A binder for this site has to cover aromatic side chains while also satisfying the charged residues that sit right beside them, on a surface made mostly of helices. The target was an antitoxin SocA-like Panacea domain-containing protein from Bacillota, possibly just one domain of it, and the binder was a nanobody.

Target sequence: MKAIEVAKWFINELHPEPLKLQKLLYLAQGFSFAFYDRELFEDNIEAWVHGPVVPIVYHEYSSFKYNPISMNYELNDFSKDDQDVLNYVKDNYAKYDSKFLEEMTHNQEPWLMSRDGLDPDEKSDKTISKSAIASYFTSFINQPEEEAWD

Starting nanobody: QVQLQESGGGLVQAGGSLRVSCAASGRTSSILATAWFRQAPGKEREFLAAMLFTGRTDYGDSVRGRFTISRDYAKNSVDLQLDGLRPEDTAVYYCAAARKMRYVDDPGRYEYWGQGTQVTVSS

Computed backbone of the complex, before any changes:
């Protein structure tokens, strides 16, 4: 699907600030690959200075700056699998602010590898590859600690 | 390798209840879906319920409302509570596990299977 439709779901549920929305989109894409072996949305994610960003969504909502996006939308039907991913991200990550989520993404290989050779504050629009995202999140949920039922 | 062991099957009167349990051992950290299927003589294996890593549950149409899947953290098991049992519920009940959550009602998605536990419902 389009990332803007996923963004509308998070906006309805959480009214996030623009930068937090970007991190929720990134996480949702990653967990869709990890859980369901499928991309959630087709739009590219780029390795910006402050973490992963979906540019088409960022430009739509950037006028809100650091304020909650106070929109409410009628949504298209989401598949049961896609809703499961979106609820998982909401239930486990929405409690964190955008600064915490930024720092988390700065310590993850997809963002780090896409920034290889760049200064820490250097602007970039390099695409974070979908394969890098899928590999990282699949490995993340399979870490040595036991899964949910252990 | 993952090993699955079912328990809790047996003989029960119509209208009665049973609880079947699926204990997993071995390299269980990669399992994202655990499901129950059943197979009666001469029939295809039927999907009953799945417990996903996210906590989401799915049920087959024929058992929705009568069977309940749950995780027992004390026993490290995935259990299926069988209520309102009827003679047509008589079957071998199988536990299965998969490394992905997609197509959880398809037995072909599951790479680990238990030996099965017999449930017999008398009239």
């Amino acid at each position: 699907m389009k990332a803007i439709e996923v963004a509308k779901w998070f906006i309805n549920e959480l009214h996030p600030e623009p930068l937090k929305l970007q991190k929720l989109l990134y996480l949702a894409q990653g967990f869709s690959f990890a859980f369901y072996d499928r991309e959630l949305f087709e739009d590219n994610i780029e390795a910006w200075v402050h973490g992963p960003v979906v540019p088409i969504v960022y430009h739509e909502y950037s006028s809100f700056k650091y304020n909650p996006i106070s929109m409410n939308y009628e949504l298209n039907d989401f598949s049961k699998d896609d809703q499961d991913v979106l609820n998982y991200v909401k239930d486990n990550y929405a409690k964190y602010d955008s600064k915490f989520l930024e720092e988390m993404t700065h310590n993850q290989e997809p963002w780090l590898m896409s920034r290889d050779g760049l200064d820490p504050d250097e602007k970039s629009d390099k695409t974070i590859s979908k394969s890098a995202i899928a590999s990282y999140f699949t490995s993340f949920i399979n870490q040595p600690e036991e899964e949910a039922w252990d | 390798q993952v090993q699955l062991q079912e328990s809790g099957g047996g003989l029960v009167q119509a209208g009665g209840s049973l609880r079947v349990s699926c204990a997993a051992s071995g390299r269980t950290s990669s399992i994202l879906a655990t499901a129950w299927f059943r197979q009666a003589p001469g029939k295809e294996r039927e999907f009953l319920a799945a417990m996903l890593f996210t906590g989401r549950t799915d049920y087959g149409d024929s058992v929705r409302g009568r069977f309940t899947i749950s995780r027992d953290y004390a026993k490290n098991s995935v259990d299926l509570q069988l209520d309102g049992l009827r003679p047509e519920d008589t079957a071998v009940y199988y536990c299965a596990a998969a490394r992905k959550m997609r197509y959880v009602d398809d037995p072909g998605r599951y790479e680990y299977w238990g030996q099965g536990t017999q449930v017999t419902v008398s009239s």

Every structure and effect on binding described here was computed, not measured. Numbering runs sequentially along each chain rather than following an antibody scheme, and residues belong to the nanobody unless marked as the target's. Each variant was built on the current lead, initially the starting design, and compared with it.

The first variant combined F53I and T54V in CDR2 with K100R in CDR3. F53 had rested against target F35, Y88 and E147, while T54 touched target F35 and Y88 and hydrogen-bonded to target D84. K100 had bonded to the backbone of target A34 and lain against target D37. The combination was predicted to diminish binding sharply. No reliable complex emerged, so the loss could not be traced to one substitution.

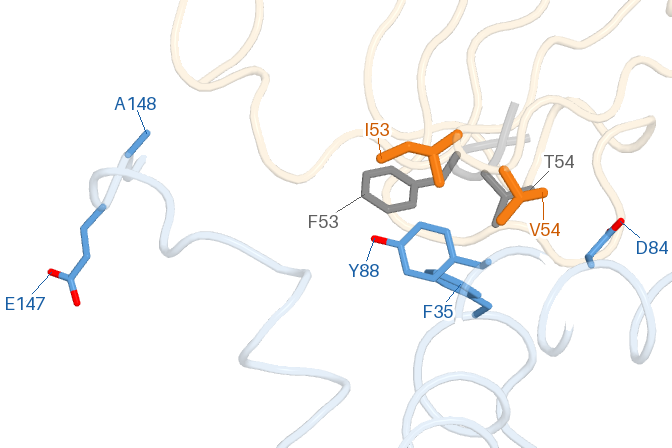
T54V and F53I near target F35, D84, Y88 and E147, with old side chains in gray, new ones in orange and target residues in blue. In every panel, a dashed line is a polar contact in that particular model; the text goes by what most predictions agree on, which may be fewer bonds.

Next came S29G in CDR1 with F53V and T54S. S29 had only grazed target I141, N142 and E147, whereas F53 and T54 covered target F35 and Y88. Predicted binding was again greatly diminished, and the nanobody could not be placed with confidence. Shrinking both CDR2 side chains may have left the aromatic patch poorly covered.

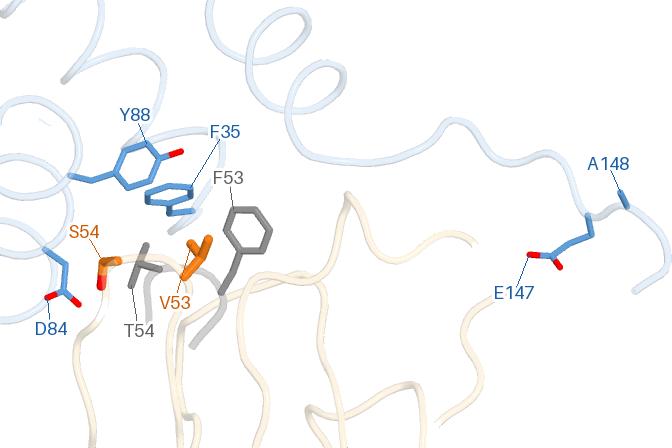
F53V and T54S beside target F35, D84, Y88 and E147.

T34A shortened a CDR1 threonine that had leaned on target W149. It was predicted to leave binding about the same and was not kept. The alanine made no lasting contact, while K100 gained a salt bridge to target D37. The threonine's contact therefore seemed dispensable.

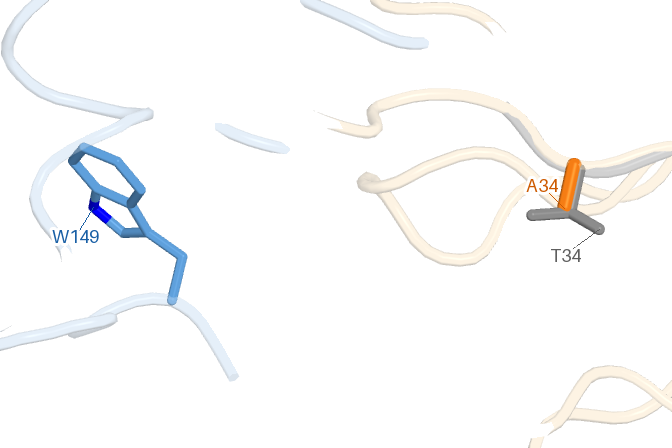
T34A next to target W149.

S30I in CDR1 was tried with R102A and R109A in CDR3. S30 had brushed target N142 and E147, R102 had sat near target R38, and R109 had no regular partner. This variant was predicted to boost binding and became the current lead. I30 now settled against target N142 and A102 against target Y36, while K100 gained a salt bridge to target D37 and a hydrogen bond to target T138. Relief of repulsion between the arginines and closer packing were both plausible causes, though neither was isolated.

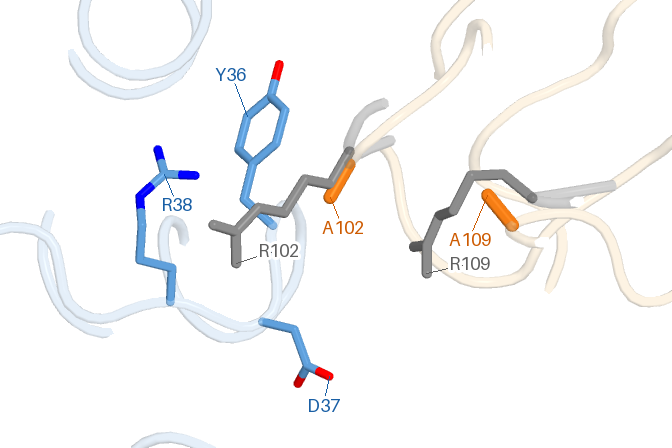
R102A and R109A with target Y36, D37 and R38.

Onto that lead went L32M, R56M and R99W. L32 in CDR1 had touched target F35 and I141, and R99 in CDR3 had no persistent contact. R56 in CDR2 had hydrogen-bonded to target Y36, lain along target K80 and formed salt bridges with target D81 and D84. Together they were predicted to diminish binding severely, and no dependable binding mode remained. Methionine cannot pair with carboxylates, which made R56M a likely contributor.

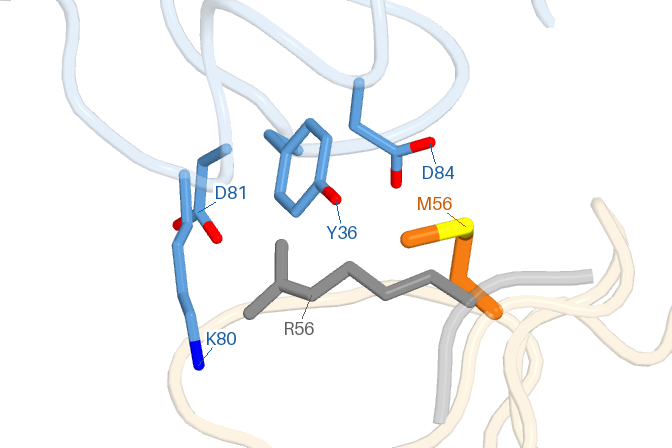
R56M, superimposed on the earlier design's pose, with target Y36, K80, D81 and D84.

Another variant carried S29Q, I30T and R99F. In the current lead, S29 hydrogen-bonded to the backbone of target N142, I30 lay against the same residue, and R99 was unengaged. Computed binding was heavily diminished, with the complex too uncertain to read. The changes may have loosened CDR1, or an aromatic residue at 99 may have reshaped CDR3.

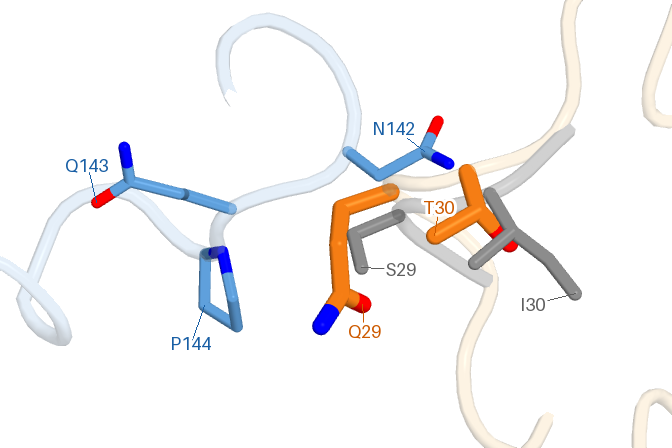
S29Q and I30T, overlaid on the earlier design's pose, near target N142, Q143 and P144.

Y110L replaced a CDR3 tyrosine that had no stable contact with the target. This single substitution was predicted to boost binding and was carried forward. The leucine did not engage the target either, but F53 now reached target I141, and K100 lost its salt bridge to target D37. The benefit was presumably indirect, perhaps through the way CDR3 folded.

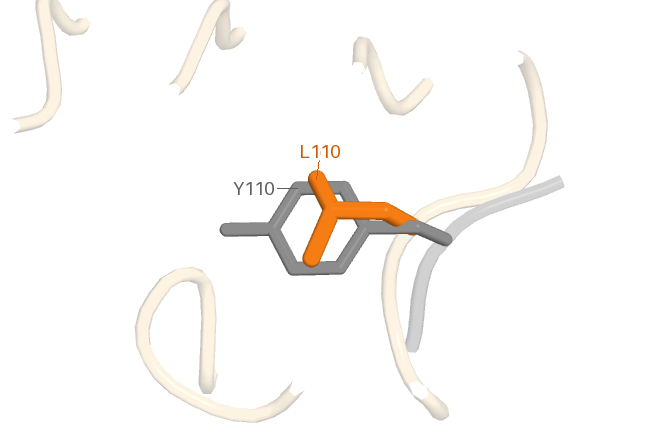
Y110L, with no target residue near enough to be drawn.

F53V, K100R and A102T followed. F53 had been lying against target F35, Y88 and I141. K100 had bonded to the backbone of target F33 and A34 and touched target D37, while A102 skimmed target F35 and Y36. The set was predicted to diminish binding markedly and gave no trustworthy placement. Valine probably could not span the surface that the phenyl ring had covered, and arginine may have fitted the lysine's site poorly.

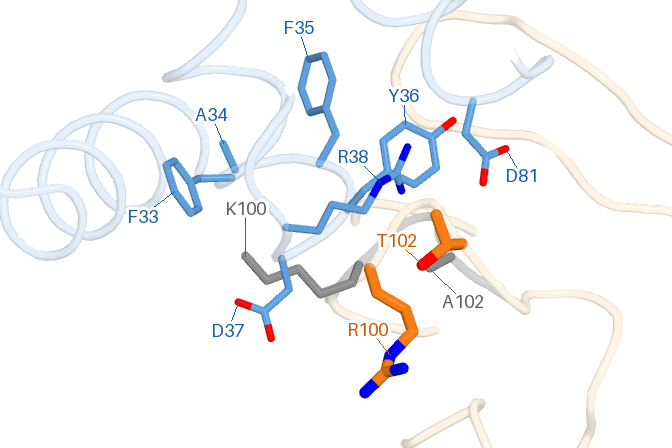
K100R and A102T, placed on the earlier design's pose, with target F33, A34, F35, Y36 and D37.

The next variant joined S29T, F53L and R56L. S29 had contacted target N142 and P144, F53 the hydrophobic patch around target F35, and R56 the target's Y36, K80, D81 and D84. Expected binding was much diminished, and no convincing complex formed. Leucine keeps hydrophobic character, but the missing ring at 53 and charge at 56 could each have mattered.

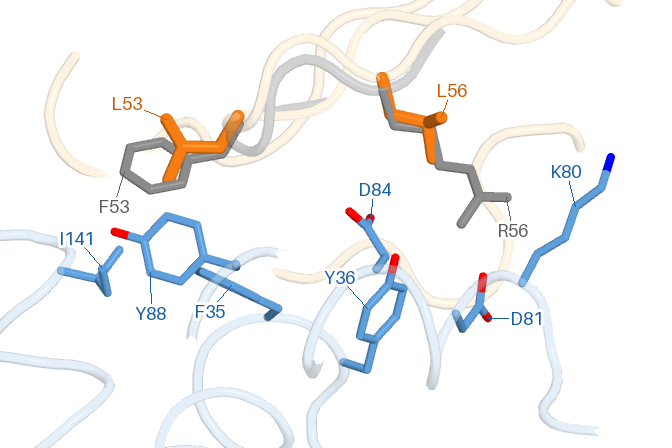
R56L and F53L, laid over the earlier design's pose, among target F35, Y36, D81, D84, Y88 and I141.

I30S, K100R and M101A were then combined. I30 had touched target N142, and K100 the target's F33, A34 and D37. M101 in CDR3 had made a backbone-to-backbone hydrogen bond with target F35 while nestling against target F35 and Y36. These substitutions were predicted to diminish binding steeply. The resulting pose was unreliable, but disturbing adjacent CDR3 contact residues was a plausible cause.

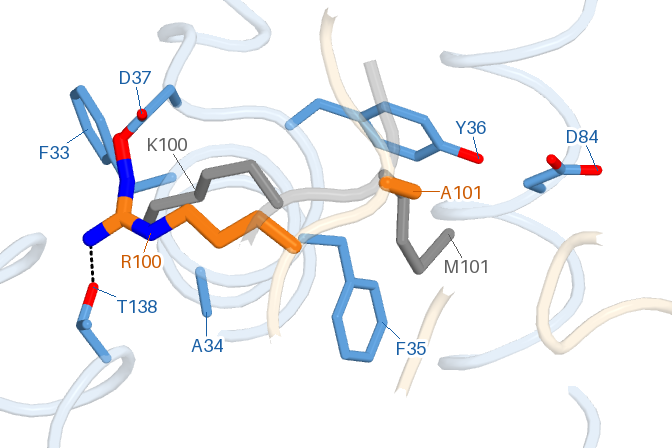
K100R and M101A with target F33, A34, F35, Y36 and D37.

L52R and T54V in CDR2 came with E111D in CDR3. L52 had lightly touched target Y36 and D84, and E111 had no consistent partner. T54 had sat among target F35, D84 and Y88, hydrogen-bonding to the aspartate. The variant was predicted to boost binding, so all three entered the current lead. V54 kept the threonine's packing without the hydrogen bond, R52 remained marginal, D111 stayed off the target, and M101 gained contact with target D84. Valine has nearly the shape of threonine and may have suited the aromatic neighbours better, although the credit could not be divided. Its acceptance here suggested that the first variant had suffered from F53I or K100R.

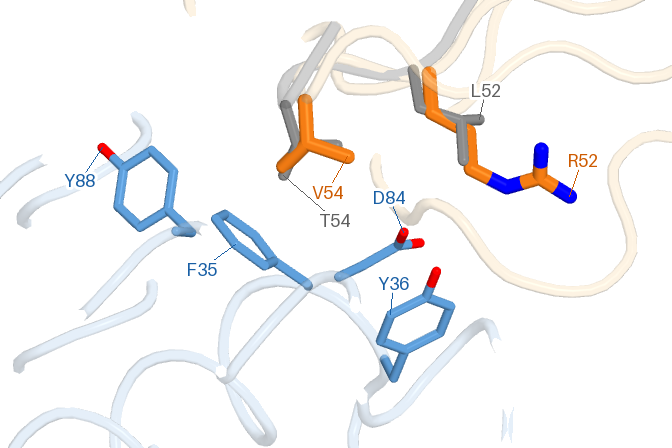
T54V and L52R near target F35, Y36, D84 and Y88.

From there, V54S was tested with K100R and M101A. V54 had touched target F35, D84 and Y88, and M101 target F35, Y36 and D84. K100 had held the backbone of target F33 and A34, touched target F35 and again paired with target D37. Modelled binding was strongly diminished. S54 hydrogen-bonded to target D84 but left the aromatic rings, R100 lost the bond to target F33 and the salt bridge, and A101 kept its backbone bond but packed only against target Y36. In CDR1, R27 replaced S29 in bonding to target N142, while F53 traded target I141 for Y36. The new contacts apparently could not offset the lost packing around target F35.

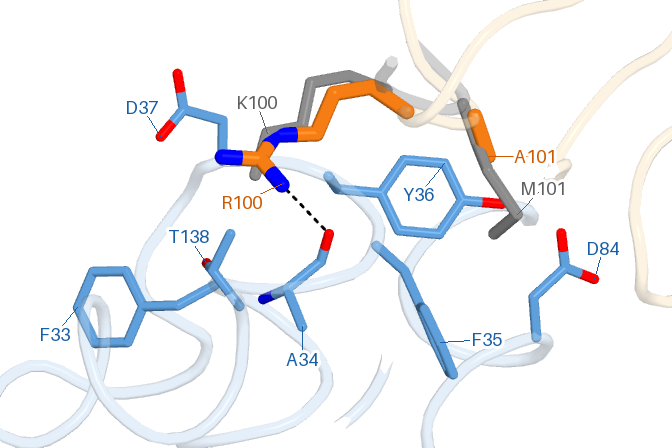
K100R and M101A beside target F33, A34, F35, Y36, D37 and D84.

V54F alone changed the valine lodged among target F35, D84 and Y88. It was predicted to diminish binding sharply. The phenylalanine touched only target D84, and contacts were also lost between S29 and target N142, F53 and target I141, and M101 and target D84. The ring was probably too large for the space and unseated its neighbours.

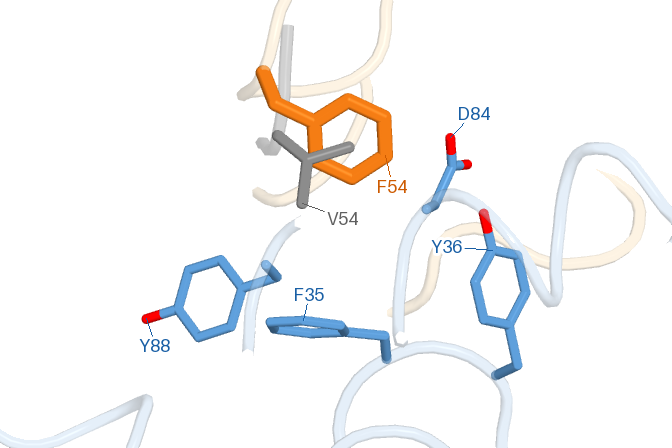
V54F with target F35, Y36, D84 and Y88.

V54S and K100R were also tried with A102T. The valine and lysine had both contacted target F35 and nearby residues, and A102 had rested on target Y36. Predicted binding was greatly diminished, and the nanobody shifted. S54 touched target F35 and bonded to target D84, T102 stayed on target Y36, and R100 had no lasting contact. I30 left target N142, L32 left target F35, and R56 lost its salt bridge to target D84. Losing the lysine's hold may have allowed the slip, though the other substitutions could have contributed.

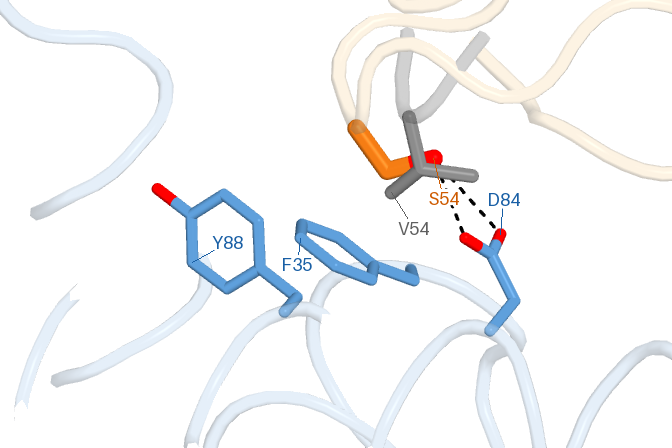
V54S beside target F35, D84 and Y88.

M101S replaced the methionine that lay across target F35, Y36 and D84. By itself it was predicted to diminish binding severely. Serine preserved the backbone bond to target F35 but packed only against target Y36, which in turn lost its hydrogen bond from R56 and its contact with A102. Backbone pairing was evidently not enough without the long nonpolar side chain.

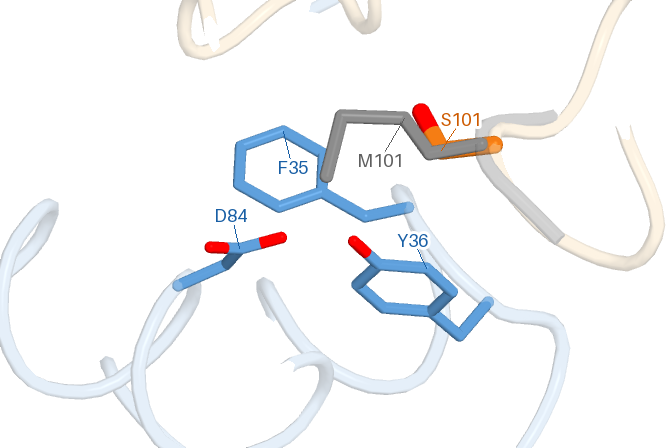
M101S near target F35, Y36 and D84.

F53W, V54E and K100Y altered residues that all touched target F35, with F53 and V54 also meeting target Y88 and K100 pairing with target D37. The trio was predicted to diminish binding drastically, leaving no credible pose. Glutamate beside target D84 could have been repelled, and the bulky rings may have crowded the site.

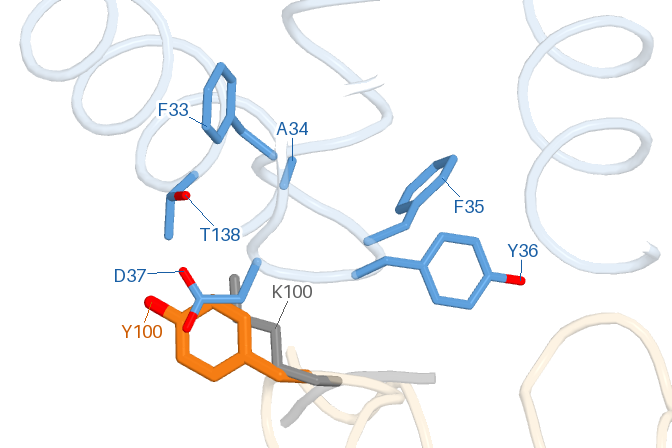
K100Y with target F33, A34, F35, Y36, D37 and T138.

I30H exchanged the isoleucine resting on target N142. It was predicted to diminish binding, though less than the other losses. Histidine still touched target N142, and M101 lost contact with target D84. These contacts did not clearly explain the decline.

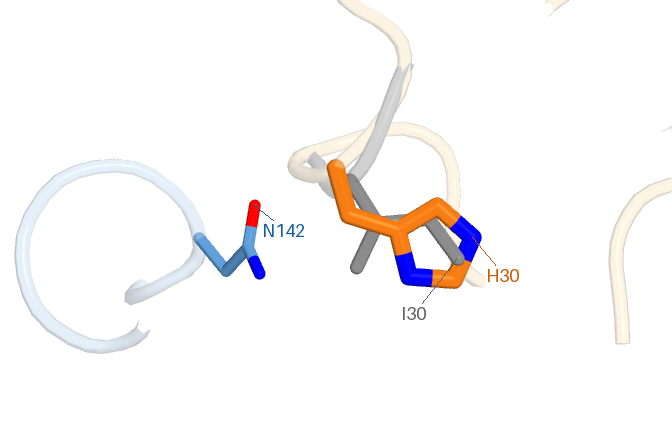
I30H next to target N142.

V54M put a longer, flexible chain where valine had met target F35, D84 and Y88. Computed binding was heavily diminished. Methionine retained only target D84, the same S29, F53 and M101 contacts disappeared as with V54F, and R27 bonded to the backbone of target N142. Size and shape thus seemed to matter more here than hydrophobicity alone.

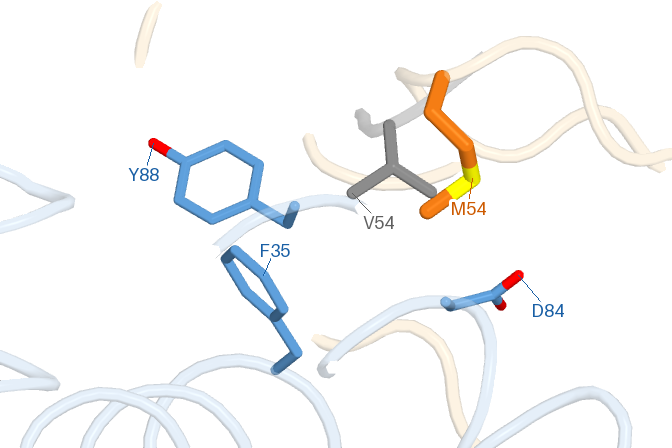
V54M among target F35, D84 and Y88.

The best design overall carried S30I, L52R, T54V, R102A, R109A, Y110L and E111D. Together these were predicted to boost binding greatly over the start, with a confidently modelled interface.

Final nanobody: QVQLQESGGGLVQAGGSLRVSCAASGRTSIILATAWFRQAPGKEREFLAAMRFVGRTDYGDSVRGRFTISRDYAKNSVDLQLDGLRPEDTAVYYCAAARKMAYVDDPGALDYWGQGTQVTVSS

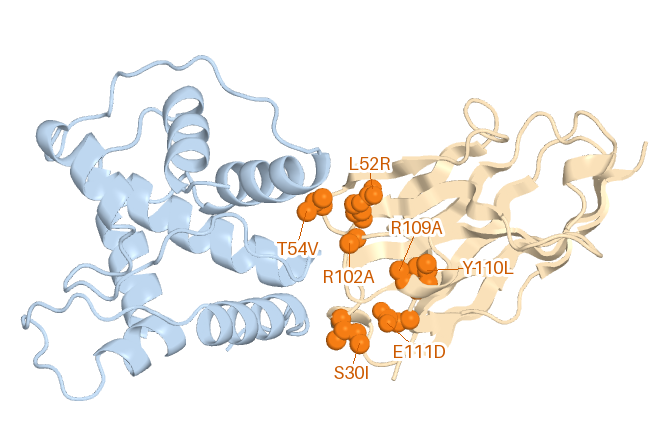
The whole final complex, with the target in pale blue, the nanobody in pale orange and side chains that differ from the start as orange spheres.

The predictions favored a binder that surrounded target F35 and its neighbours Y36, Y88 and I141 with well-fitted nonpolar side chains, here L32, F53, V54 and M101. The clearest evidence supported a compact, beta-branched residue at 54 and a long hydrophobic one at 101. Around that core, the favored designs kept R56 facing target D81 and D84, and K100 bonding to the backbone of target F33 and A34. Every variant that replaced F53, R56 or K100 fared much worse, even with arginine for lysine, although those positions were never changed alone.

At the edge, the predictions favored serine at 29 and isoleucine at 30 against target N142, alanine at 102, and leucine over tyrosine at the noncontacting position 110. They argued against bulk at 54 and a short side chain at 101 and, less directly, against serine or an acid at 54 and a positive charge near target R38.